The target is a DNA-binding MarR family transcriptional regulator from Deinococcus.

Target sequence: MSRVLTQAEARVLRALRDGAELTRHTRVERGPYYLMQGRRLSMPLVKQLEEKRLIAPDQSRGSTTTSYTLTPAGHEALEDLQEG

Starting minibinder: MTVKEIFEKQLAGFKRQLYEYVTESIEDGEGPDEANFKNAMDTHMEMILDDAEDAGVKLTKADKRWIKTQFGKVKREFLRKHGLTLADLVLNQ

Modelled complex:
Amino acid sequence: MSRVLTQAEARVLRALRDGAELTRHTRVERGPYYLMQGRRLSMPLVKQLEEKRLIAPDQSRGSTTTSYTLTPAGHEALEDLQEG
Amino acid sequence: MTVKEIFEKQLAGFKRQLYEYVTESIEDGEGPDEANFKNAMDTHMEMILDDAEDAGVKLTKADKRWIKTQFGKVKREFLRKHGLTLADLVLNQ
Repeated sequence: MSRVLTQAEARVLRALRDGAELTRHTRVERGPYYLMQGRRLSMPLVKQLEEKRLIAPDQSRGSTTTSYTLTPAGHEALEDLQEG
Repeated sequence: MTVKEIFEKQLAGFKRQLYEYVTESIEDGEGPDEANFKNAMDTHMEMILDDAEDAGVKLTKADKRWIKTQFGKVKREFLRKHGLTLADLVLNQ
């Protein structure tokens, strides 16, 4: 099924492919926040990538931190973008 | 501390993010899609909400609407400076 990869999504996927770490940080009394390369990513952006199954949580980094990994579908989406 | 002051604290970062993401797309000849602007706005809104909570400022629905309007004004001015319109972004979506 054809899926349009936005430029914002592509930037995240390329960074993950190149070894950057995307982490979710849970907090008391606030919603979680997401960091990649020391910068905040919006929750809707990360949720879009998860809903498209292009990224997935991989491992805990502690009681409040979870890292994400690029899925096989995420790799394929990047290959399609580079070809097109 | 006022809502305007909280917004202005994040304004430079918002503009910098627009510059990084949008100008790269424009230089590639593709033009930016709406998702880059939405991502920048969402990110800085989340930081504004955190800043407001840290300062003990309760943002009303009207305050949040005002802030989103201000981000929209900055977006439109940025597009205009690059010779783009909102129609260019909609067509990319």

Every structure described here, and every gain, loss or lack of change, is a computational estimate rather than a measurement.

## Trial 1: D42H

What does D42H, in the binder's second helix, do? Predicted affinity falls sharply. D42 only grazes the target's S42 and P44, yet the histidine variant has no reliable binding pose. Such light contacts do not explain the loss. The starting design remains the incumbent, the best design so far.

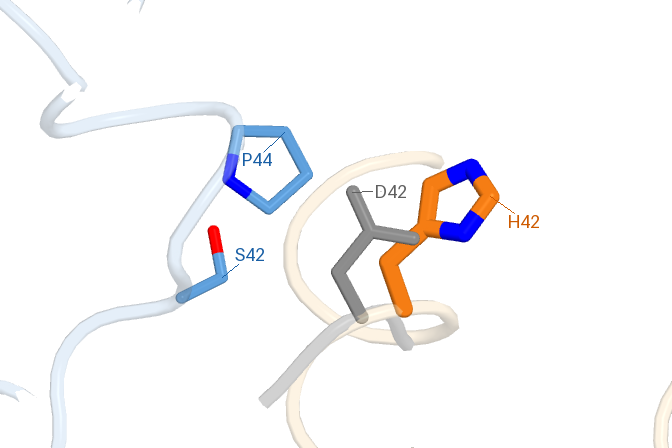
D42H overlaid on the earlier pose near target S42 and P44, with the old side chain gray, the new one orange and target residues blue. Dashes in these pictures mark polar contacts in a single prediction; the discussion ignores those that don't recur across predictions.

## Trial 2: N39L

How does N39L, in the same helix, fare? It is predicted to be strongly deleterious and is dropped. N39 hydrogen-bonds to target S42 and rests against L45, whereas the variant cannot be placed with confidence. Leucine could suit L45, but its side chain cannot hydrogen-bond, which may be the cost.

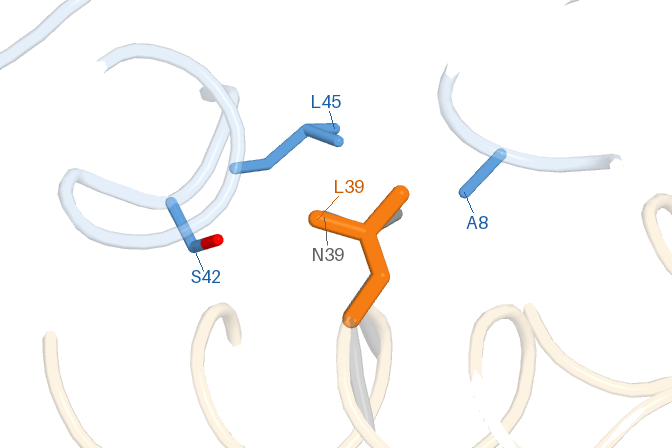
N39L overlaid on the earlier pose, with target A8, S42 and L45.

## Trial 3: E24Y

What follows from E24Y in the first helix? The variant is expected to be a much weaker binder, so E24 stays. The glutamate forms a salt bridge with target R11, and with tyrosine no convincing complex emerges. Lost charge or added bulk could be responsible.

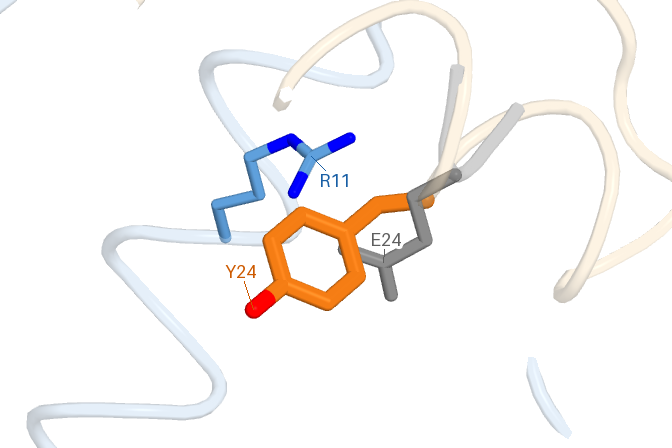
E24Y superimposed on the earlier pose beside target R11.

## Trial 4: N36W

What is the effect of N36W in the second helix? The predicted effect is strongly negative, and the incumbent stands. N36 hydrogen-bonds to target Q7 and the backbone of A8. The variant's placement is uncertain, perhaps because tryptophan's large ring cannot reproduce the bonds of a compact amide.

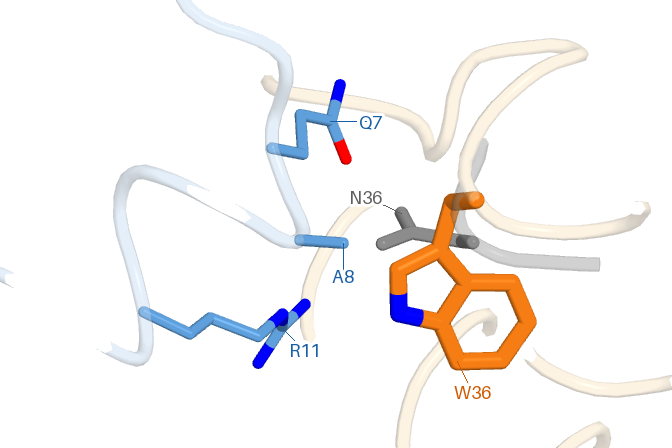
N36W overlaid on the earlier pose, with target Q7, A8 and R11.

## Trial 5: T43S

Does T43S, in the second helix, change anything? It gives a far poorer predicted binder and is discarded. T43 lies against target R40 and hydrogen-bonds to the backbone of S42. Serine keeps the hydroxyl but yields no dependable pose, suggesting that threonine's methyl group supplies packing or orients that bond.

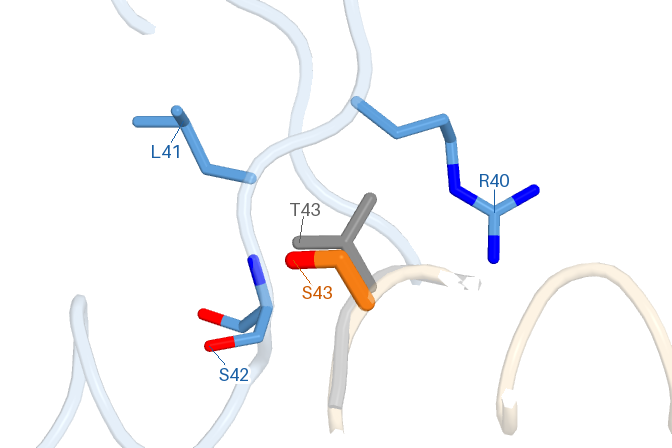
T43S superimposed on the earlier pose, with target R40, L41 and S42.

## Trial 6: E53Q

What happens with E53Q, farther along that helix? Predicted affinity falls steeply, leaving the incumbent in place. E53 both leans on target R30 and forms a salt bridge with it. Glutamine is similar in size but neutral. With no trustworthy pose for the variant, it is unclear whether charge itself is what matters.

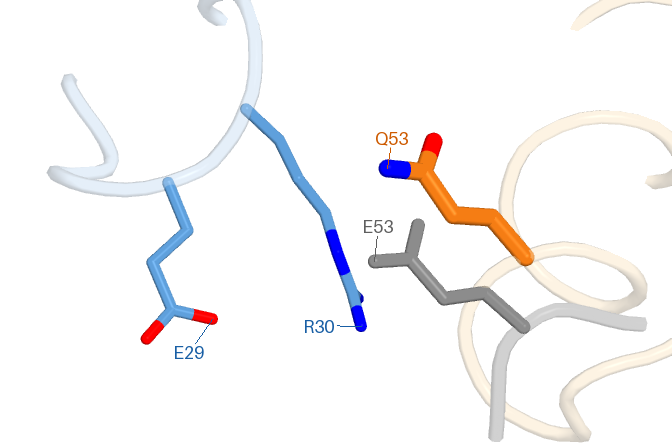
E53Q with target E29 and R30.

## Trial 7: Y21D

How does Y21D, in the first helix, compare? It is predicted to be beneficial and is carried forward. Like the tyrosine, D21 sits against target R11 and hydrogen-bonds to it through the binder backbone, but it adds salt bridges to target R11 and R39. Pairing an acid with these arginines probably outweighs the loss of binder N36's hydrogen bond to the target's A8 backbone.

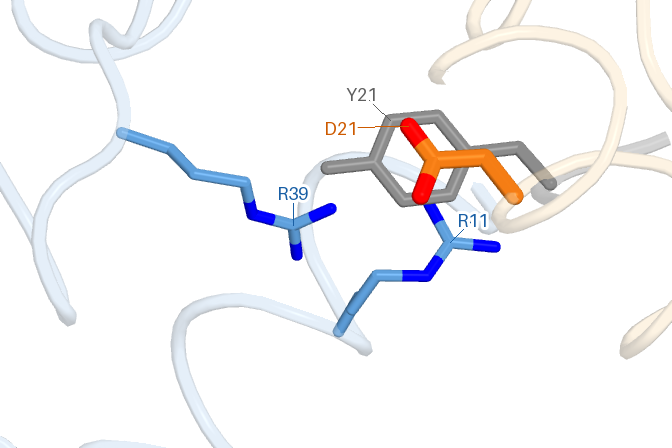
Y21D with target R11 and R39.

## Trial 8: D33E

With D21 in place, what does the loop replacement D33E do? The result is a much poorer predicted binder and is set aside. D33 nestles against target Q7, with hydrogen bonds involving each residue's backbone. The variant has no well-defined pose. Since the charge is unchanged, the extra length may fit poorly in this particular design.

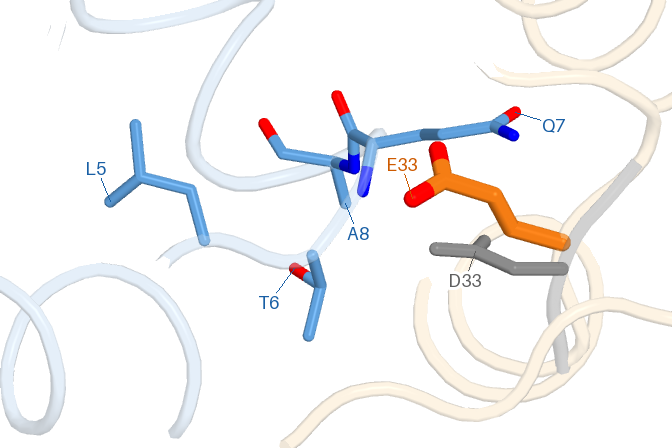
D33E overlaid on the earlier pose, with target L5, T6, Q7 and A8.

## Trial 9: S25L/N39M

What comes of S25L/N39M, which alters the first and second helices? The predicted effect is heavily negative, and neither replacement is kept. In the incumbent, S25 hydrogen-bonds to target R11, and N39 to the side chain and backbone of target S42. The variant cannot be positioned reliably. Hydrophobic side chains would forfeit those bonds, though the share of each replacement is unknown.

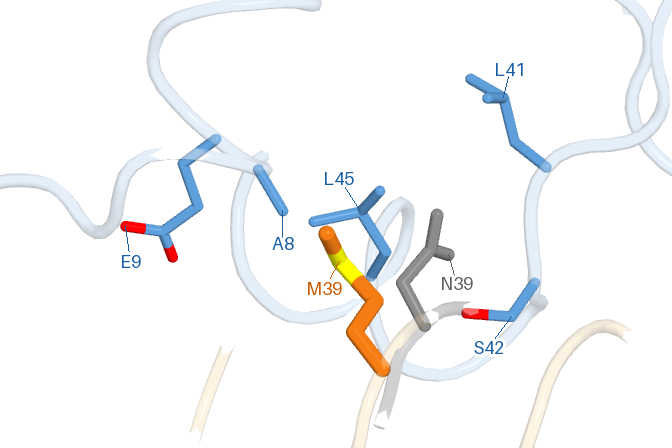
N39M superimposed on the earlier pose, with target A8, E9, L41, S42 and L45.

## Trial 10: E46D/N92I

How does the design respond to E46D/N92I, in the second helix and the C-terminal loop? It is expected to be a far weaker binder, so the incumbent holds. E46 forms a salt bridge with target R40, presses against S42 and hydrogen-bonds to the M43 backbone, while the shorter D46 hardly reaches them. N92 hydrogen-bonds to the target's L5 backbone, while I92 makes no lasting contact. Either loss could contribute.

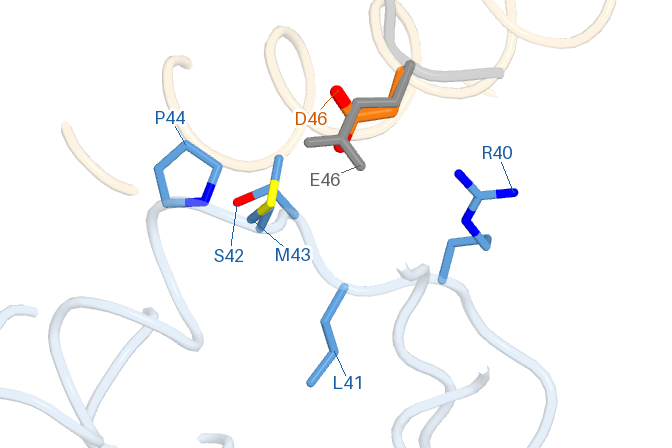
E46D with target R40, L41, S42, M43 and P44.

## Trial 11: D21P/D50N

What about D21P/D50N, in the first and second helices? The pair is predicted to be severely deleterious and is rejected. D21 forms salt bridges with target R11 and R39, and D50 with target R27, R30 and R40. No credible pose is found once both acids are gone. Proline may also distort the helix, and this trial cannot separate these effects.

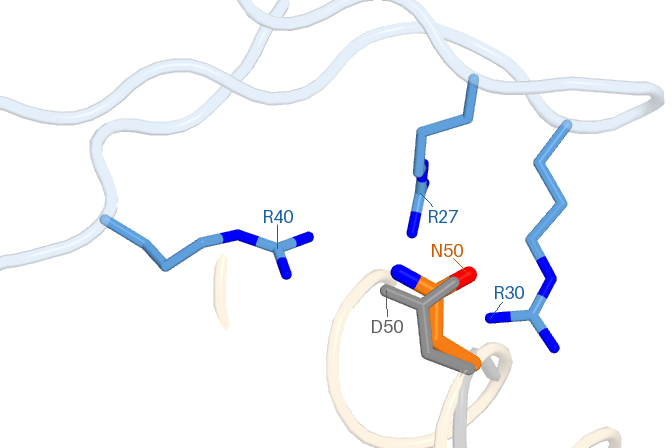
D50N overlaid on the earlier pose, with target R27, R30 and R40.

## Trial 12: E53Y

What does an aromatic replacement in the second helix, E53Y, do? Predicted affinity rises, and Y53 joins D21 in the incumbent. Tyrosine gives up the salt bridge with target R30 but still lies against that residue, and it gains a hydrogen bond to target E29. Glutamine, also neutral, fares badly here, so the benefit plausibly comes from the ring's packing surface and the reach of its hydroxyl.

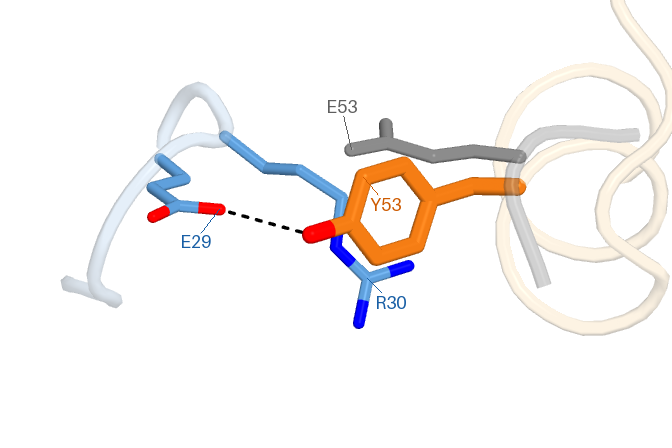
E53Y with target E29 and R30.

## Trial 13: D33E/N39Q

What happens when D33E/N39Q lengthens side chains in the loop and second helix? The variant is a better predicted binder and becomes the incumbent. E33 keeps the contacts with target Q7 and adds packing against T6. N39 hydrogen-bonds to target S42, and Q39 does so too while also bonding to its backbone and touching target L45.

D33E alone is strongly unfavorable in trial 8, so its effect seems to depend on context, which now includes Q39 and Y53. N39Q is not tested alone, so the gain belongs to the pair.

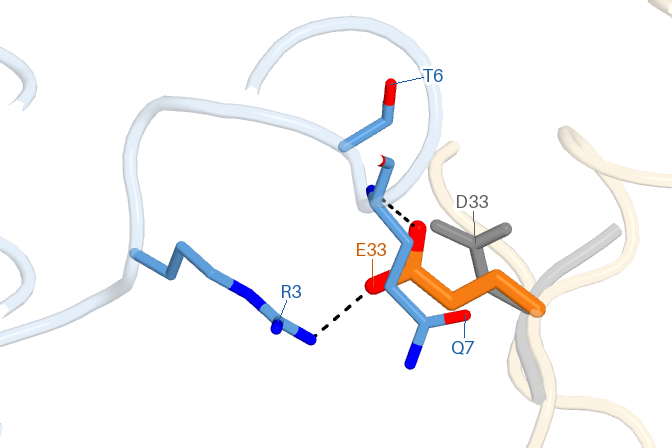
D33E with target R3, T6 and Q7.

## Trial 14: N36D/Y53E

How does N36D/Y53E, adding acids to the second helix, fare? It is predicted to be roughly neutral, and the incumbent is retained. Position 36 trades hydrogen bonds to target Q7 and R11 for a salt bridge with R11. E53 regains the salt bridge with target R30, but puts like charge near E29 where tyrosine makes a hydrogen bond.

Elsewhere, binder S25 gains a hydrogen bond to target R11 and binder E30 settles against target Q7. Meanwhile, binder G31 and E33 lose their backbone bonds to Q7, and E33 leaves target T6. These gains and losses may cancel.

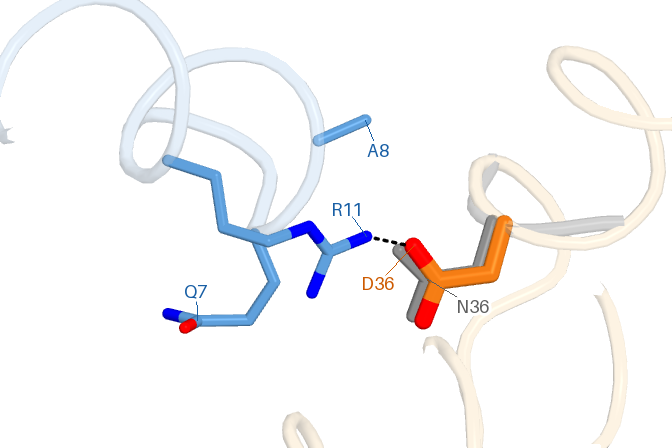
N36D with target Q7, A8 and R11.

## Trial 15: D21N/E46D

What results from the conservative helix replacements D21N/E46D? Predicted affinity falls a long way, and both are dropped. Asparagine cannot keep D21's salt bridge with target R11, and aspartate may be too short for E46's contacts with target R40, S42 and M43. That would agree with trial 10, but this variant's pose is unresolved and neither trial isolates E46D.

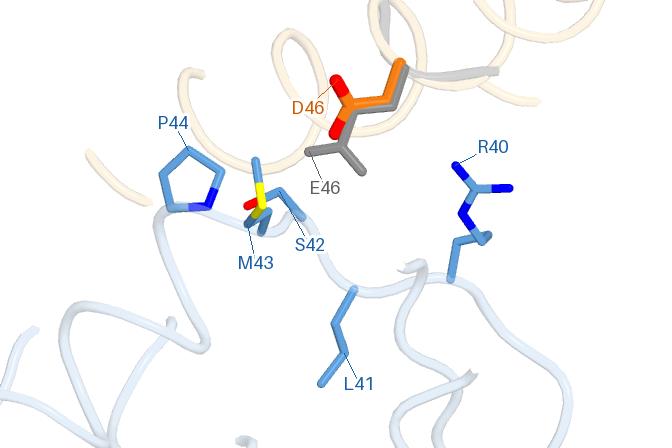
E46D superimposed on the earlier pose, with target R40, L41, S42, M43 and P44.

## Trial 16: N36G

What does removing a second-helix side chain with N36G do? The predicted effect is large and negative, so N36 stays. Asparagine hydrogen-bonds to target Q7 and R11, whereas glycine holds no stable contact. Binder D54 also loses its salt bridge with target R30. Together with the tryptophan and aspartate variants, this suggests that the position needs a compact polar side chain.

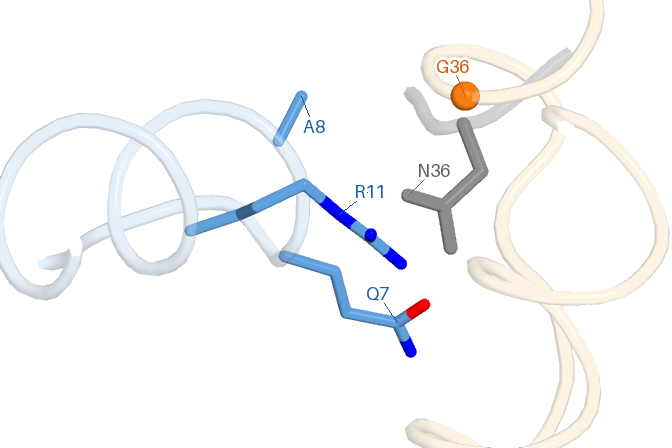
N36G with target Q7, A8 and R11.

## What the predictions favor

The best design carries Y21D/D33E/N39Q/E53Y. It has a confidently modelled interface and is expected to be a much stronger binder than the starting design.

Its sequence: MTVKEIFEKQLAGFKRQLYEDVTESIEDGEGPEEANFKQAMDTHMEMILDDAYDAGVKLTKADKRWIKTQFGKVKREFLRKHGLTLADLVLNQ

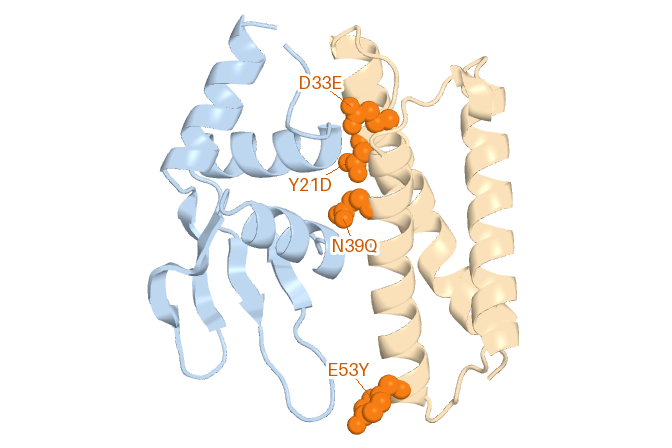
The final complex, with the target pale blue, the binder pale orange and side chains that differ from the start as orange spheres.

The predictions favor acids facing the target's arginines: binder E20 at R39, D21 at R11, E46 at R40, D54 at R30, and D50 among R27, R30 and R40. At binder position 53, where the target presents E29 beside R30, tyrosine is preferred to glutamate or glutamine as a single replacement.

Hydrogen bonds and close packing carry the rest. The binder's E30, G31, E33, A35 and N36 meet the target around T6 and Q7, with a compact polar residue favored at 36. Along the target's R40 to L45 stretch, binder Q39, T43 and E46 combine packing with hydrogen bonds, and M47 adds packing. Glutamate at 33 is favored only in the company of Q39 and Y53.

The predictions argue against tryptophan or glycine at binder position 36, leucine at 39, serine at 43, glutamine at 53, tyrosine at 24 and histidine at 42. Paired replacements also caution, less directly, against shortening E46, neutralizing D21 or D50, and making positions 25 and 39 hydrophobic.